# A minibinder against a nucleotidyltransferase domain

The binder covers a mixed surface on a nucleotidyltransferase domain-containing protein from Candidatus Desantisbacteria: one face of a helix, a neighbouring strand and an acidic loop. It meets this surface with its first and third helices.

Target: MKLFEEWQDRNEQGAKILKRCKAVLCDIVPNAELILYGSSARGKIDHESDIDILVLVNTLVDWNLTDTIRNAIYDISLEENVVISTIIREKSLWMSPDYCLLPLYQNINREGVMVK

Starting binder: MNIERYLRRLYRKFKKLLEEASDSDPRLRRRIKIYLEYMERLLEDGSFDPDDARDFAWFYNYLKQFLYEYRELQ

A model of the two together, with the target as the first chain:
Amino acid sequence: MKLFEEWQDRNEQGAKILKRCKAVLCDIVPNAELILYGSSARGKIDHESDIDILVLVNTLVDWNLTDTIRNAIYDISLEENVVISTIIREKSLWMSPDYCLLPLYQNINREGVMVK
Amino acid sequence: MNIERYLRRLYRKFKKLLEEASDSDPRLRRRIKIYLEYMERLLEDGSFDPDDARDFAWFYNYLKQFLYEYRELQ
Repeated sequence: MKLFEEWQDRNEQGAKILKRCKAVLCDIVPNAELILYGSSARGKIDHESDIDILVLVNTLVDWNLTDTIRNAIYDISLEENVVISTIIREKSLWMSPDYCLLPLYQNINREGVMVK
Repeated sequence: MNIERYLRRLYRKFKKLLEEASDSDPRLRRRIKIYLEYMERLLEDGSFDPDDARDFAWFYNYLKQFLYEYRELQ
């Protein structure tokens, strides 16, 4: 994974949006981890780029938690006029052997940016 | 800032996603086209309901994850 500070230096507005997302997520689930991935993690976010995020939580991911997180992120995406794609997973499941073979896991492990 | 700008952005992203999914399941492509037609009607009528935009954003998220994450289209 890449360092957030180095990514932030090239993407100041994107970092503000991600920090806003992180703050909201931590209000919902205190120890939530937020990882940027995809084209935005590889390069600079422009006005037409999606922001692709993975949310890892240490609790059960059910419909109510998913709905709460998605609505909170949607509000930010609307206010900032940027599409934010959100994947929500239990950390223990994400770290399991079955997930290590998925293209997404491999891409995030290589290119992901953990949001501080 | 406003629902219209966000919905027009989603519309462009759905069109691009349909093009990138040209060889995908025909039922999936048909479903994407139905959403595009509905968005076109909303844009023409000036009907900018936040709940509609949110539903389109969620479906876009689902499609993007399905096509890119599991099929490695990018």

All structures, and all calls on whether a mutation helps, hurts or leaves binding alone, come from computation rather than measurement. Each mutant is made from, and compared with, the best design so far, called the incumbent.

## Mutant 1

p.Arg9Leu is predicted to strengthen binding. In helix 1, the arginine forms a salt bridge with target Glu48 and hydrogen bonds to the backbone of His47 and Asn81. Leucine gives these up and packs against target Asn81, Val82 and Val83, suggesting that nonpolar contact is worth more here. This mutant becomes the incumbent.

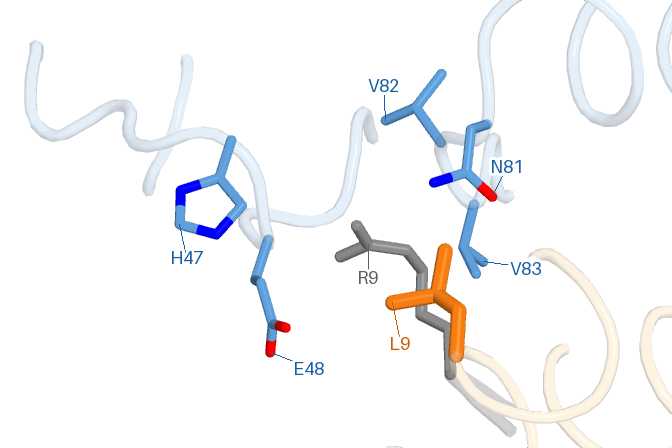
p.Arg9Leu beside target His47, Glu48 and Asn81 to Val83, with the old side chain gray, the new one orange and the target's residues blue. Only one of the repeated predictions is pictured each time, with dashes for its possible hydrogen bonds; the text follows the consensus of the predictions, so the two can differ.

## Mutant 2

With p.Arg5Ile + p.Leu10Tyr + p.Lys13Met, predicted binding weakens. Binder Tyr10 gains packing on target Val83, but Ile5 loses contact with Asn81. Met13 cannot keep lysine's salt bridge to target Asp50 or its hydrogen bond to the Glu48 backbone. The cost cannot be assigned to one mutation, and the incumbent stays.

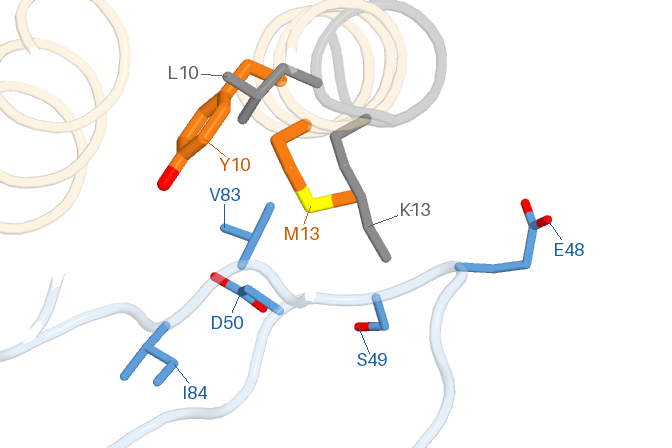
p.Lys13Met and p.Leu10Tyr with target Glu48, Ser49, Asp50, Val83 and Ile84.

## Mutant 3

p.Arg54Leu + p.Trp58Glu + p.Tyr60Arg is predicted to weaken binding sharply. In the incumbent, these helix 3 residues touch target Tyr74, Arg70 and the Asp50/Val83 pair, respectively. The mutant has no reliable docked structure, so its contacts cannot explain the loss. It is dropped.

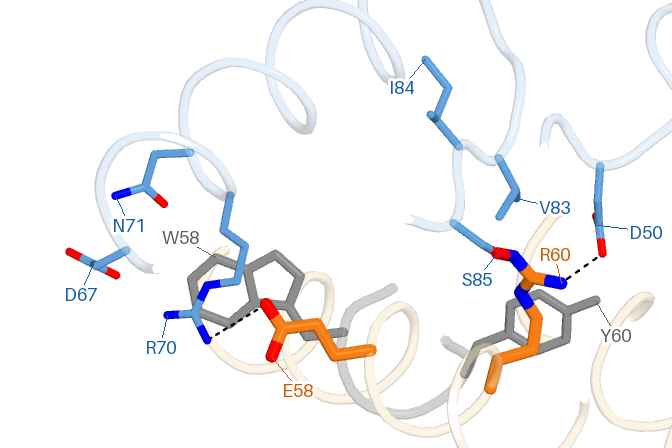
p.Tyr60Arg and p.Trp58Glu amid target residues including Asp50, Arg70, Asn71 and Val83.

## Mutant 4

The single mutation p.Arg54Gly is predicted to weaken binding. The binder's backbone still hydrogen-bonds to target Tyr74, but no side chain remains to lie against that ring. Lost packing and glycine's poor helix propensity are both plausible causes. Arg54 stays.

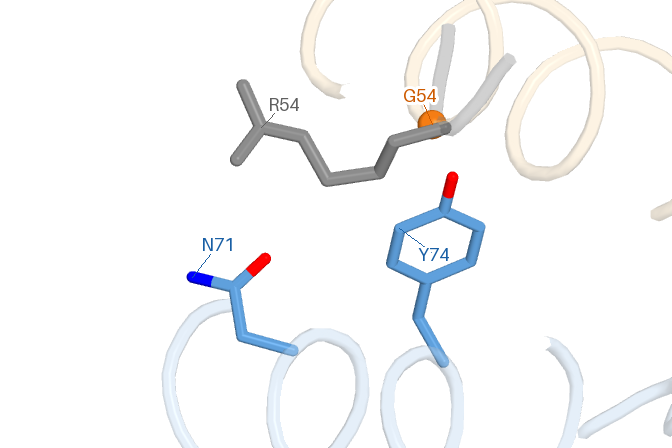
p.Arg54Gly beside target Asn71 and Tyr74.

## Mutant 5

For p.Ile3Leu + p.Leu10Phe + p.Arg12Ala + p.Lys64Arg, the prediction is much weaker binding. The incumbent's Ile3 rests on target Leu78, Leu10 grazes Val83, Arg12 pairs with Glu48, and Lys64 with Asp50 and Asp52. The mutant cannot be placed on the target with confidence, leaving the cause unresolved. The incumbent holds.

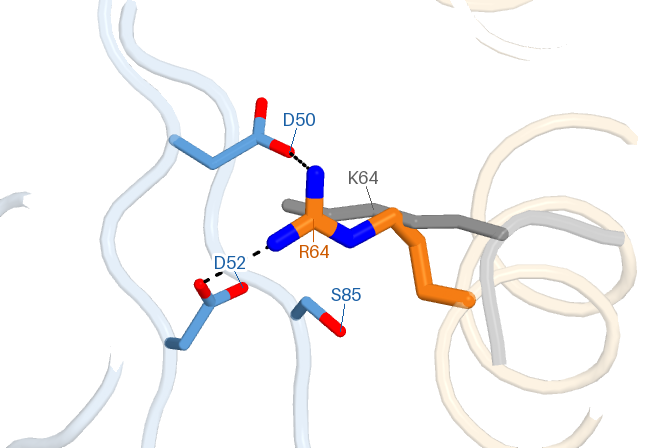
p.Lys64Arg with target Asp50, Asp52 and Ser85.

## Mutant 6

p.Asn2Gln + p.Tyr6Phe + p.Asn61Ser strengthens predicted binding. The binder's longer Gln2 packs against target Leu78, which asparagine only brushes. Phe6 keeps the tyrosine's contacts with target Tyr74, Ser77, Leu78 and Asn81, so the hydroxyl looks dispensable. Ser61 preserves the hydrogen bond to target Ser85. The three share the credit and enter the incumbent together.

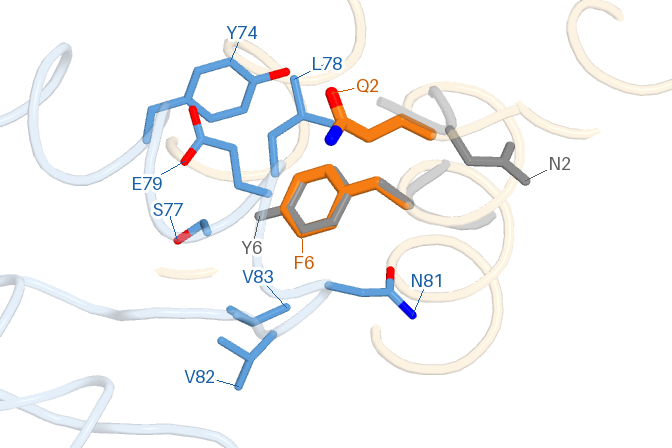
p.Tyr6Phe and p.Asn2Gln near target residues including Tyr74, Ser77, Leu78 and Asn81.

## Mutant 7

p.Gln2Met is predicted to leave binding essentially unchanged. Methionine keeps the contact with target Leu78 and also reaches Glu79, while binder Arg5 gains a hydrogen bond to the Glu79 backbone. These extra contacts bring no evident benefit, and Gln2 remains.

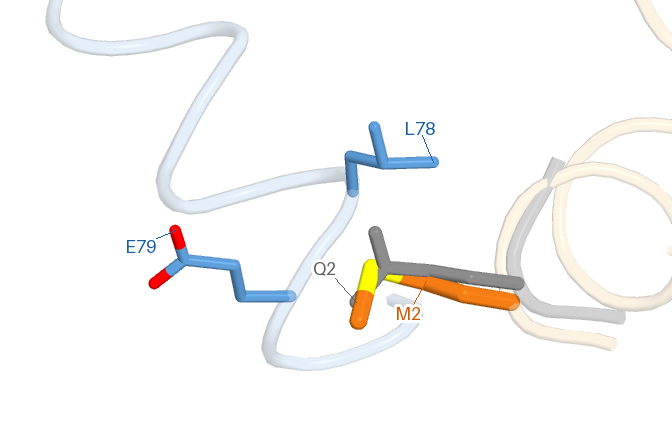
p.Gln2Met beside target Leu78 and Glu79.

## Mutant 8

Combining p.Arg12Thr + p.Arg54Gln + p.Tyr60Phe is predicted to weaken binding greatly. Binder Thr12 loses the salt bridge to target Glu48. Phe60 still packs on target Asp50 and Val83 but lacks the hydroxyl that bonds to Asp50. Gln54 stays against target Tyr74 and adds a hydrogen bond to Asn71. The polar losses at the acidic loop may outweigh that gain, and the mutant is set aside.

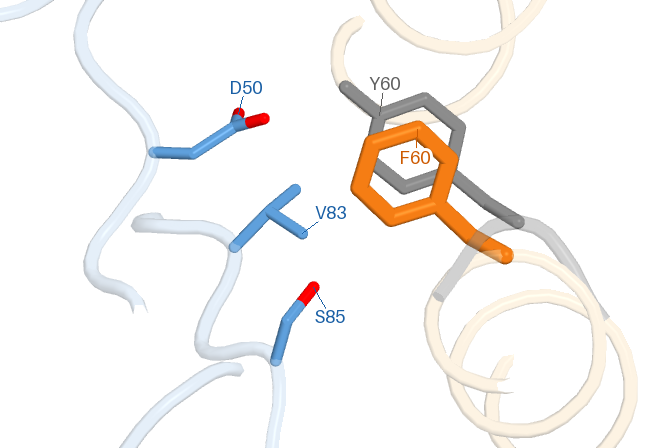
p.Tyr60Phe with target Asp50, Val83 and Ser85.

## Mutant 9

p.Phe6Leu + p.Arg12Met brings a large predicted weakening of binding. Binder Leu6 retains target Tyr74 and Leu78 but loses Ser77 and Asn81, probably because it spans less surface than a ring. Uncharged Met12 no longer engages target Glu48. Either loss could contribute, and neither mutation is kept.

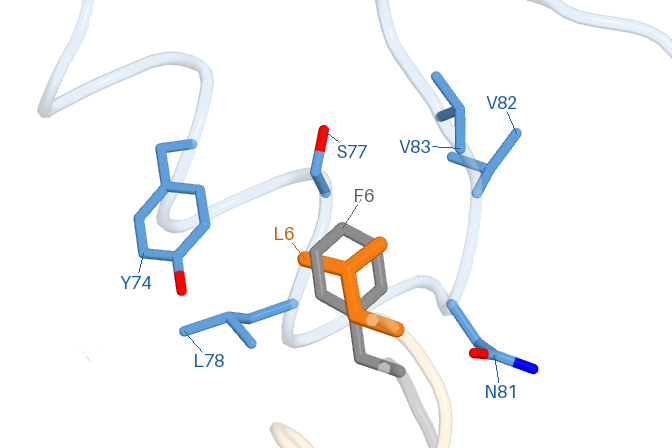
p.Phe6Leu among target residues including Tyr74, Ser77, Leu78 and Asn81.

## Mutant 10

p.Pro50Asn + p.Tyr62Glu is predicted to strengthen binding. Early in helix 3, proline offers target Tyr74 only a backbone hydrogen bond, whereas asparagine both bonds to it and packs against it. Binder Ala53 also settles against the ring, though Arg54 loses its backbone bond. Position 62 has no stable target contact before or after. Closer enclosure of target Tyr74 may explain the gain, and both mutations carry forward.

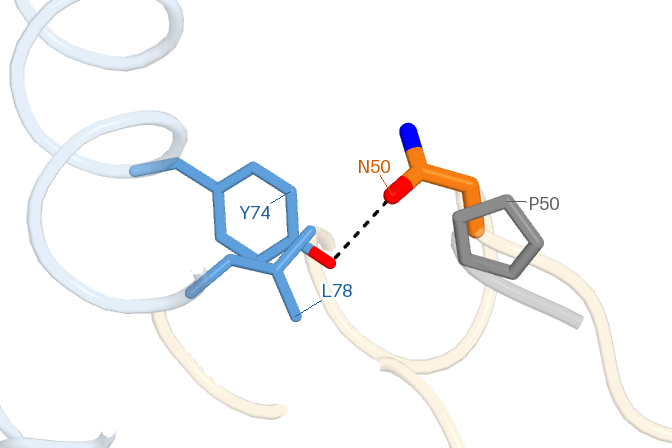
p.Pro50Asn beside target Tyr74 and Leu78.

## Mutant 11

Under p.Lys13Gln + p.Arg54Lys + p.Tyr60Asn + p.Tyr68His, binding is predicted to weaken steeply. Target Asp50 loses both its salt bridge from binder Lys13 and its hydrogen bond from Tyr60, and the short Asn60 hardly reaches Val83. Binder Lys54 adds a bond to target Asn71, and His68 skims Leu104. Leaving target Asp50 with fewer partners is a plausible cause. The incumbent stands.

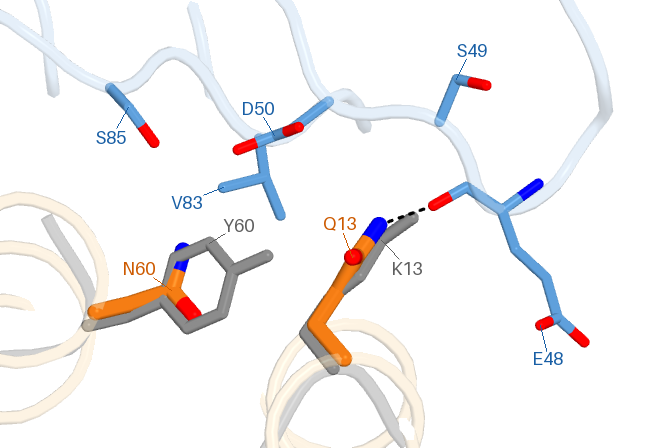
p.Lys13Gln and p.Tyr60Asn with target Glu48, Ser49, Asp50, Val83 and Ser85.

## Mutant 12

For p.Trp58Asn + p.Gln65Ser + p.Tyr68Asp + p.Glu69Leu, the prediction is stronger binding. Binder Leu69 nestles against target Ile87, Trp94 and Leu104, a nonpolar patch with which the glutamate has no lasting contact. Asp68 newly hydrogen-bonds to target Tyr37, despite lying near the like-charged Asp52. Asn58 trades tryptophan's packing on target Thr66 and Arg70 for a bond to Asn71, and Ser65 keeps the contact with Ile87.

Elsewhere, binder Glu62 now pairs with target Arg70, while Lys64 loses Asp50 and Ser61 its bond to Ser85. No single mutation can be credited, and all four join the incumbent.

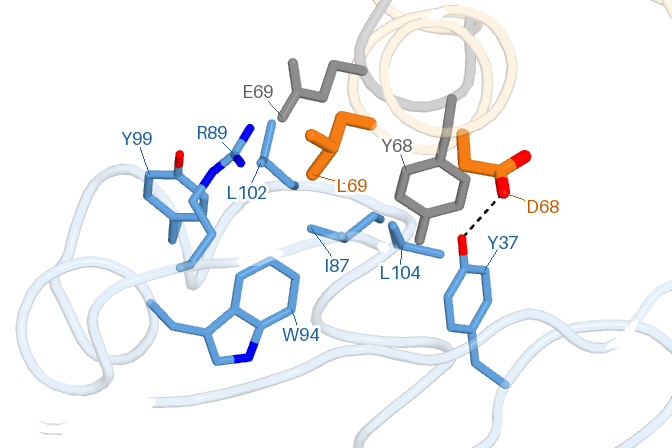
p.Glu69Leu and p.Tyr68Asp near target Tyr37, Ile87, Trp94 and Leu104, with the old binder laid onto the new pose.

## Mutant 13

On its own, p.Ile3Gly is predicted to weaken binding markedly. The binder's isoleucine packs on target Leu78, while glycine scarcely makes contact. This points to an important hydrophobic contact, though glycine may also fray the start of helix 1. Ile3 is retained.

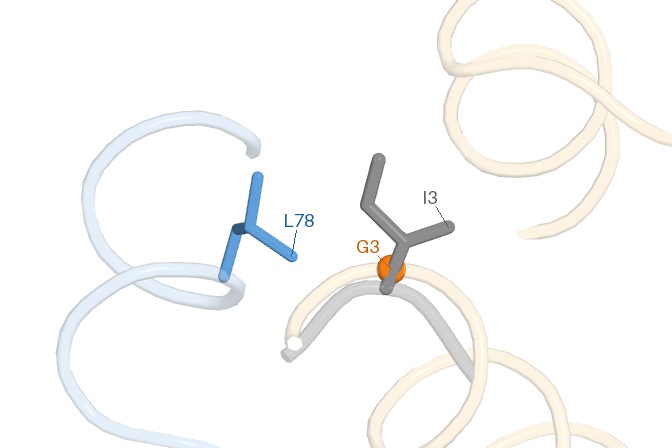
p.Ile3Gly beside target Leu78.

## Mutant 14

p.Lys13Gln + p.Tyr70Asn + p.Arg71Val + p.Glu72Lys leaves predicted binding about level. Binder Gln13 loses the salt bridge to target Asp50 but keeps the Glu48 backbone bond and Val83 contact. Positions 70 and 71 have little target contact to lose, and Lys72 loosens the contact with target Pro103. The Lys13 charge thus seems expendable here, which shifts suspicion in mutant 11 toward p.Tyr60Asn. The incumbent is unchanged.

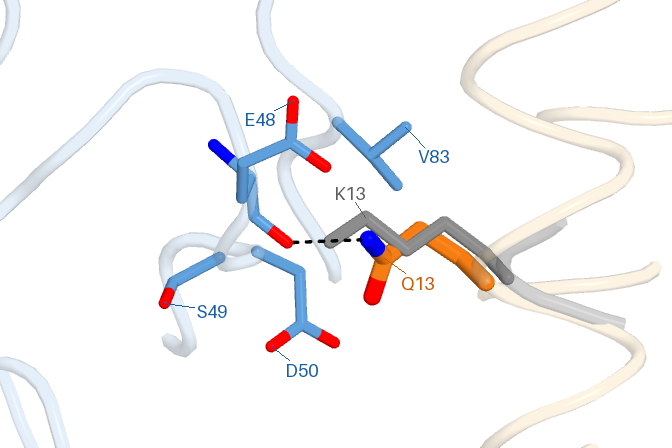
p.Lys13Gln with target Glu48, Ser49, Asp50 and Val83.

## Mutant 15

p.Ala53Arg + p.Glu62Phe + p.Leu69Phe + p.Tyr70Ile is predicted to weaken binding severely. It alters the binder residues that pack on target Tyr74, pair with Arg70 and fill the Trp94 patch, plus one at the rim. Crowding or lost charge pairing could be responsible, but no dependable pose emerges to test either idea. The mutant is discarded.

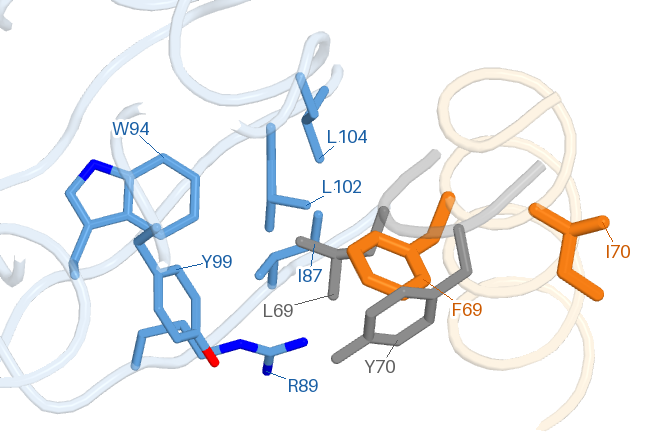
p.Leu69Phe and p.Tyr70Ile near target residues including Ile87, Arg89, Trp94, Tyr99 and Leu104.

## Mutant 16

Introducing p.Ile3Gly + p.Lys13Ser + p.Arg41Glu weakens predicted binding. Binder Gly3 again all but leaves target Leu78. Ser13 replaces the salt bridge to target Asp50 with a hydrogen bond and loses the Glu48 backbone bond. Position 41, in helix 2, stays clear of the target. Mutant 13 makes the glycine the likeliest cause, though the contacts do not explain the milder drop here. Nothing carries forward.

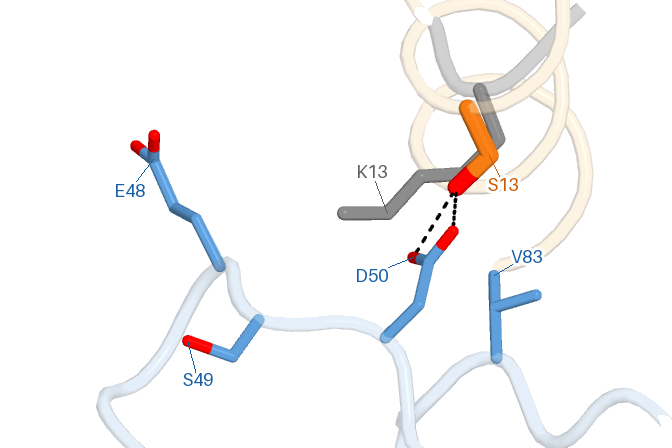
p.Lys13Ser with target Glu48, Ser49, Asp50 and Val83.

## Mutant 17

p.Arg12Ala + p.Ala53Ile + p.Asp68Leu + p.Glu72Lys is predicted to keep binding much the same. Binder Ala12 loses target Glu48 and Lys72 loses Pro103, while Ile53 maintains packing on Tyr74. Leu68 still touches target Tyr37, giving up the hydrogen bond but removing the like charge near Asp52. Gains and losses may cancel, and the Arg12 salt bridge appears nonessential in this setting. The incumbent remains.

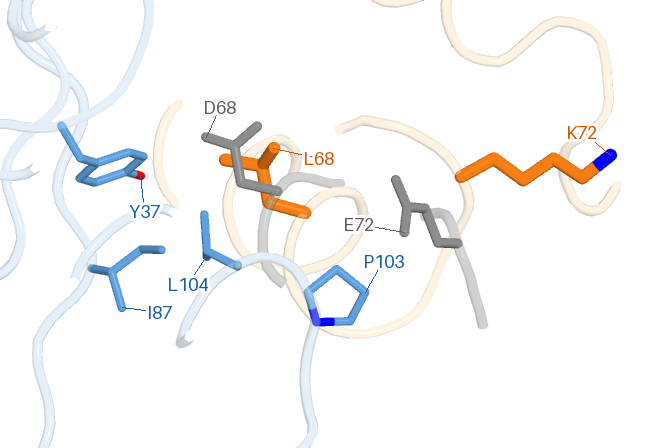
p.Asp68Leu and p.Glu72Lys with target Tyr37, Ile87, Pro103 and Leu104.

## The final design and what the target wants

Mutant 12 is the best design overall and includes the mutations of mutants 1, 6 and 10. It is predicted to bind far more strongly than the start, with a confidently modelled interface.

Final binder: MQIERFLRLLYRKFKKLLEEASDSDPRLRRRIKIYLEYMERLLEDGSFDNDDARDFANFYSELKSFLDLYRELQ

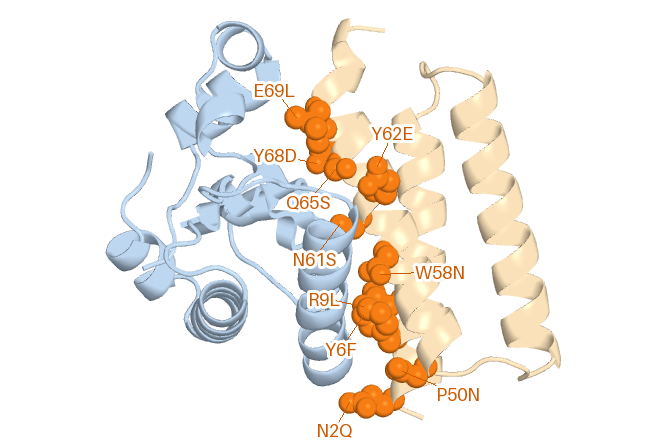
The whole final complex, with the target pale blue, the binder pale orange and side chains that differ from the start as orange spheres.

On helix 1, the predictions favor nonpolar side chains: Ile3 on target Leu78 and Leu9 on Val82 and Val83, the two most clearly supported by single mutations. Combined mutants also favor an aromatic ring at binder position 6, between target Tyr74 and Val83.

On helix 3, they favor surrounding target Tyr74 with binder Asn50, Ala53, Arg54 and Ala57, and placing a leucine at 69 against target Ile87, Trp94 and Leu104. Polar partners complete the interface: binder Asn58 for target Asn71, Glu62 for Arg70, Lys64 for Asp52, and the Tyr60 hydroxyl for Asp50. The evidence for these comes mostly from grouped mutations.

Binder positions 2, 12, 13, 68 and 70 to 72 tolerate some change, at least in certain combinations. The predictions argue against glycine at 3 or 54, and for caution in shrinking Phe6 or replacing Tyr60: every mutant lacking that tyrosine is predicted to bind far more weakly, although each carries other mutations too.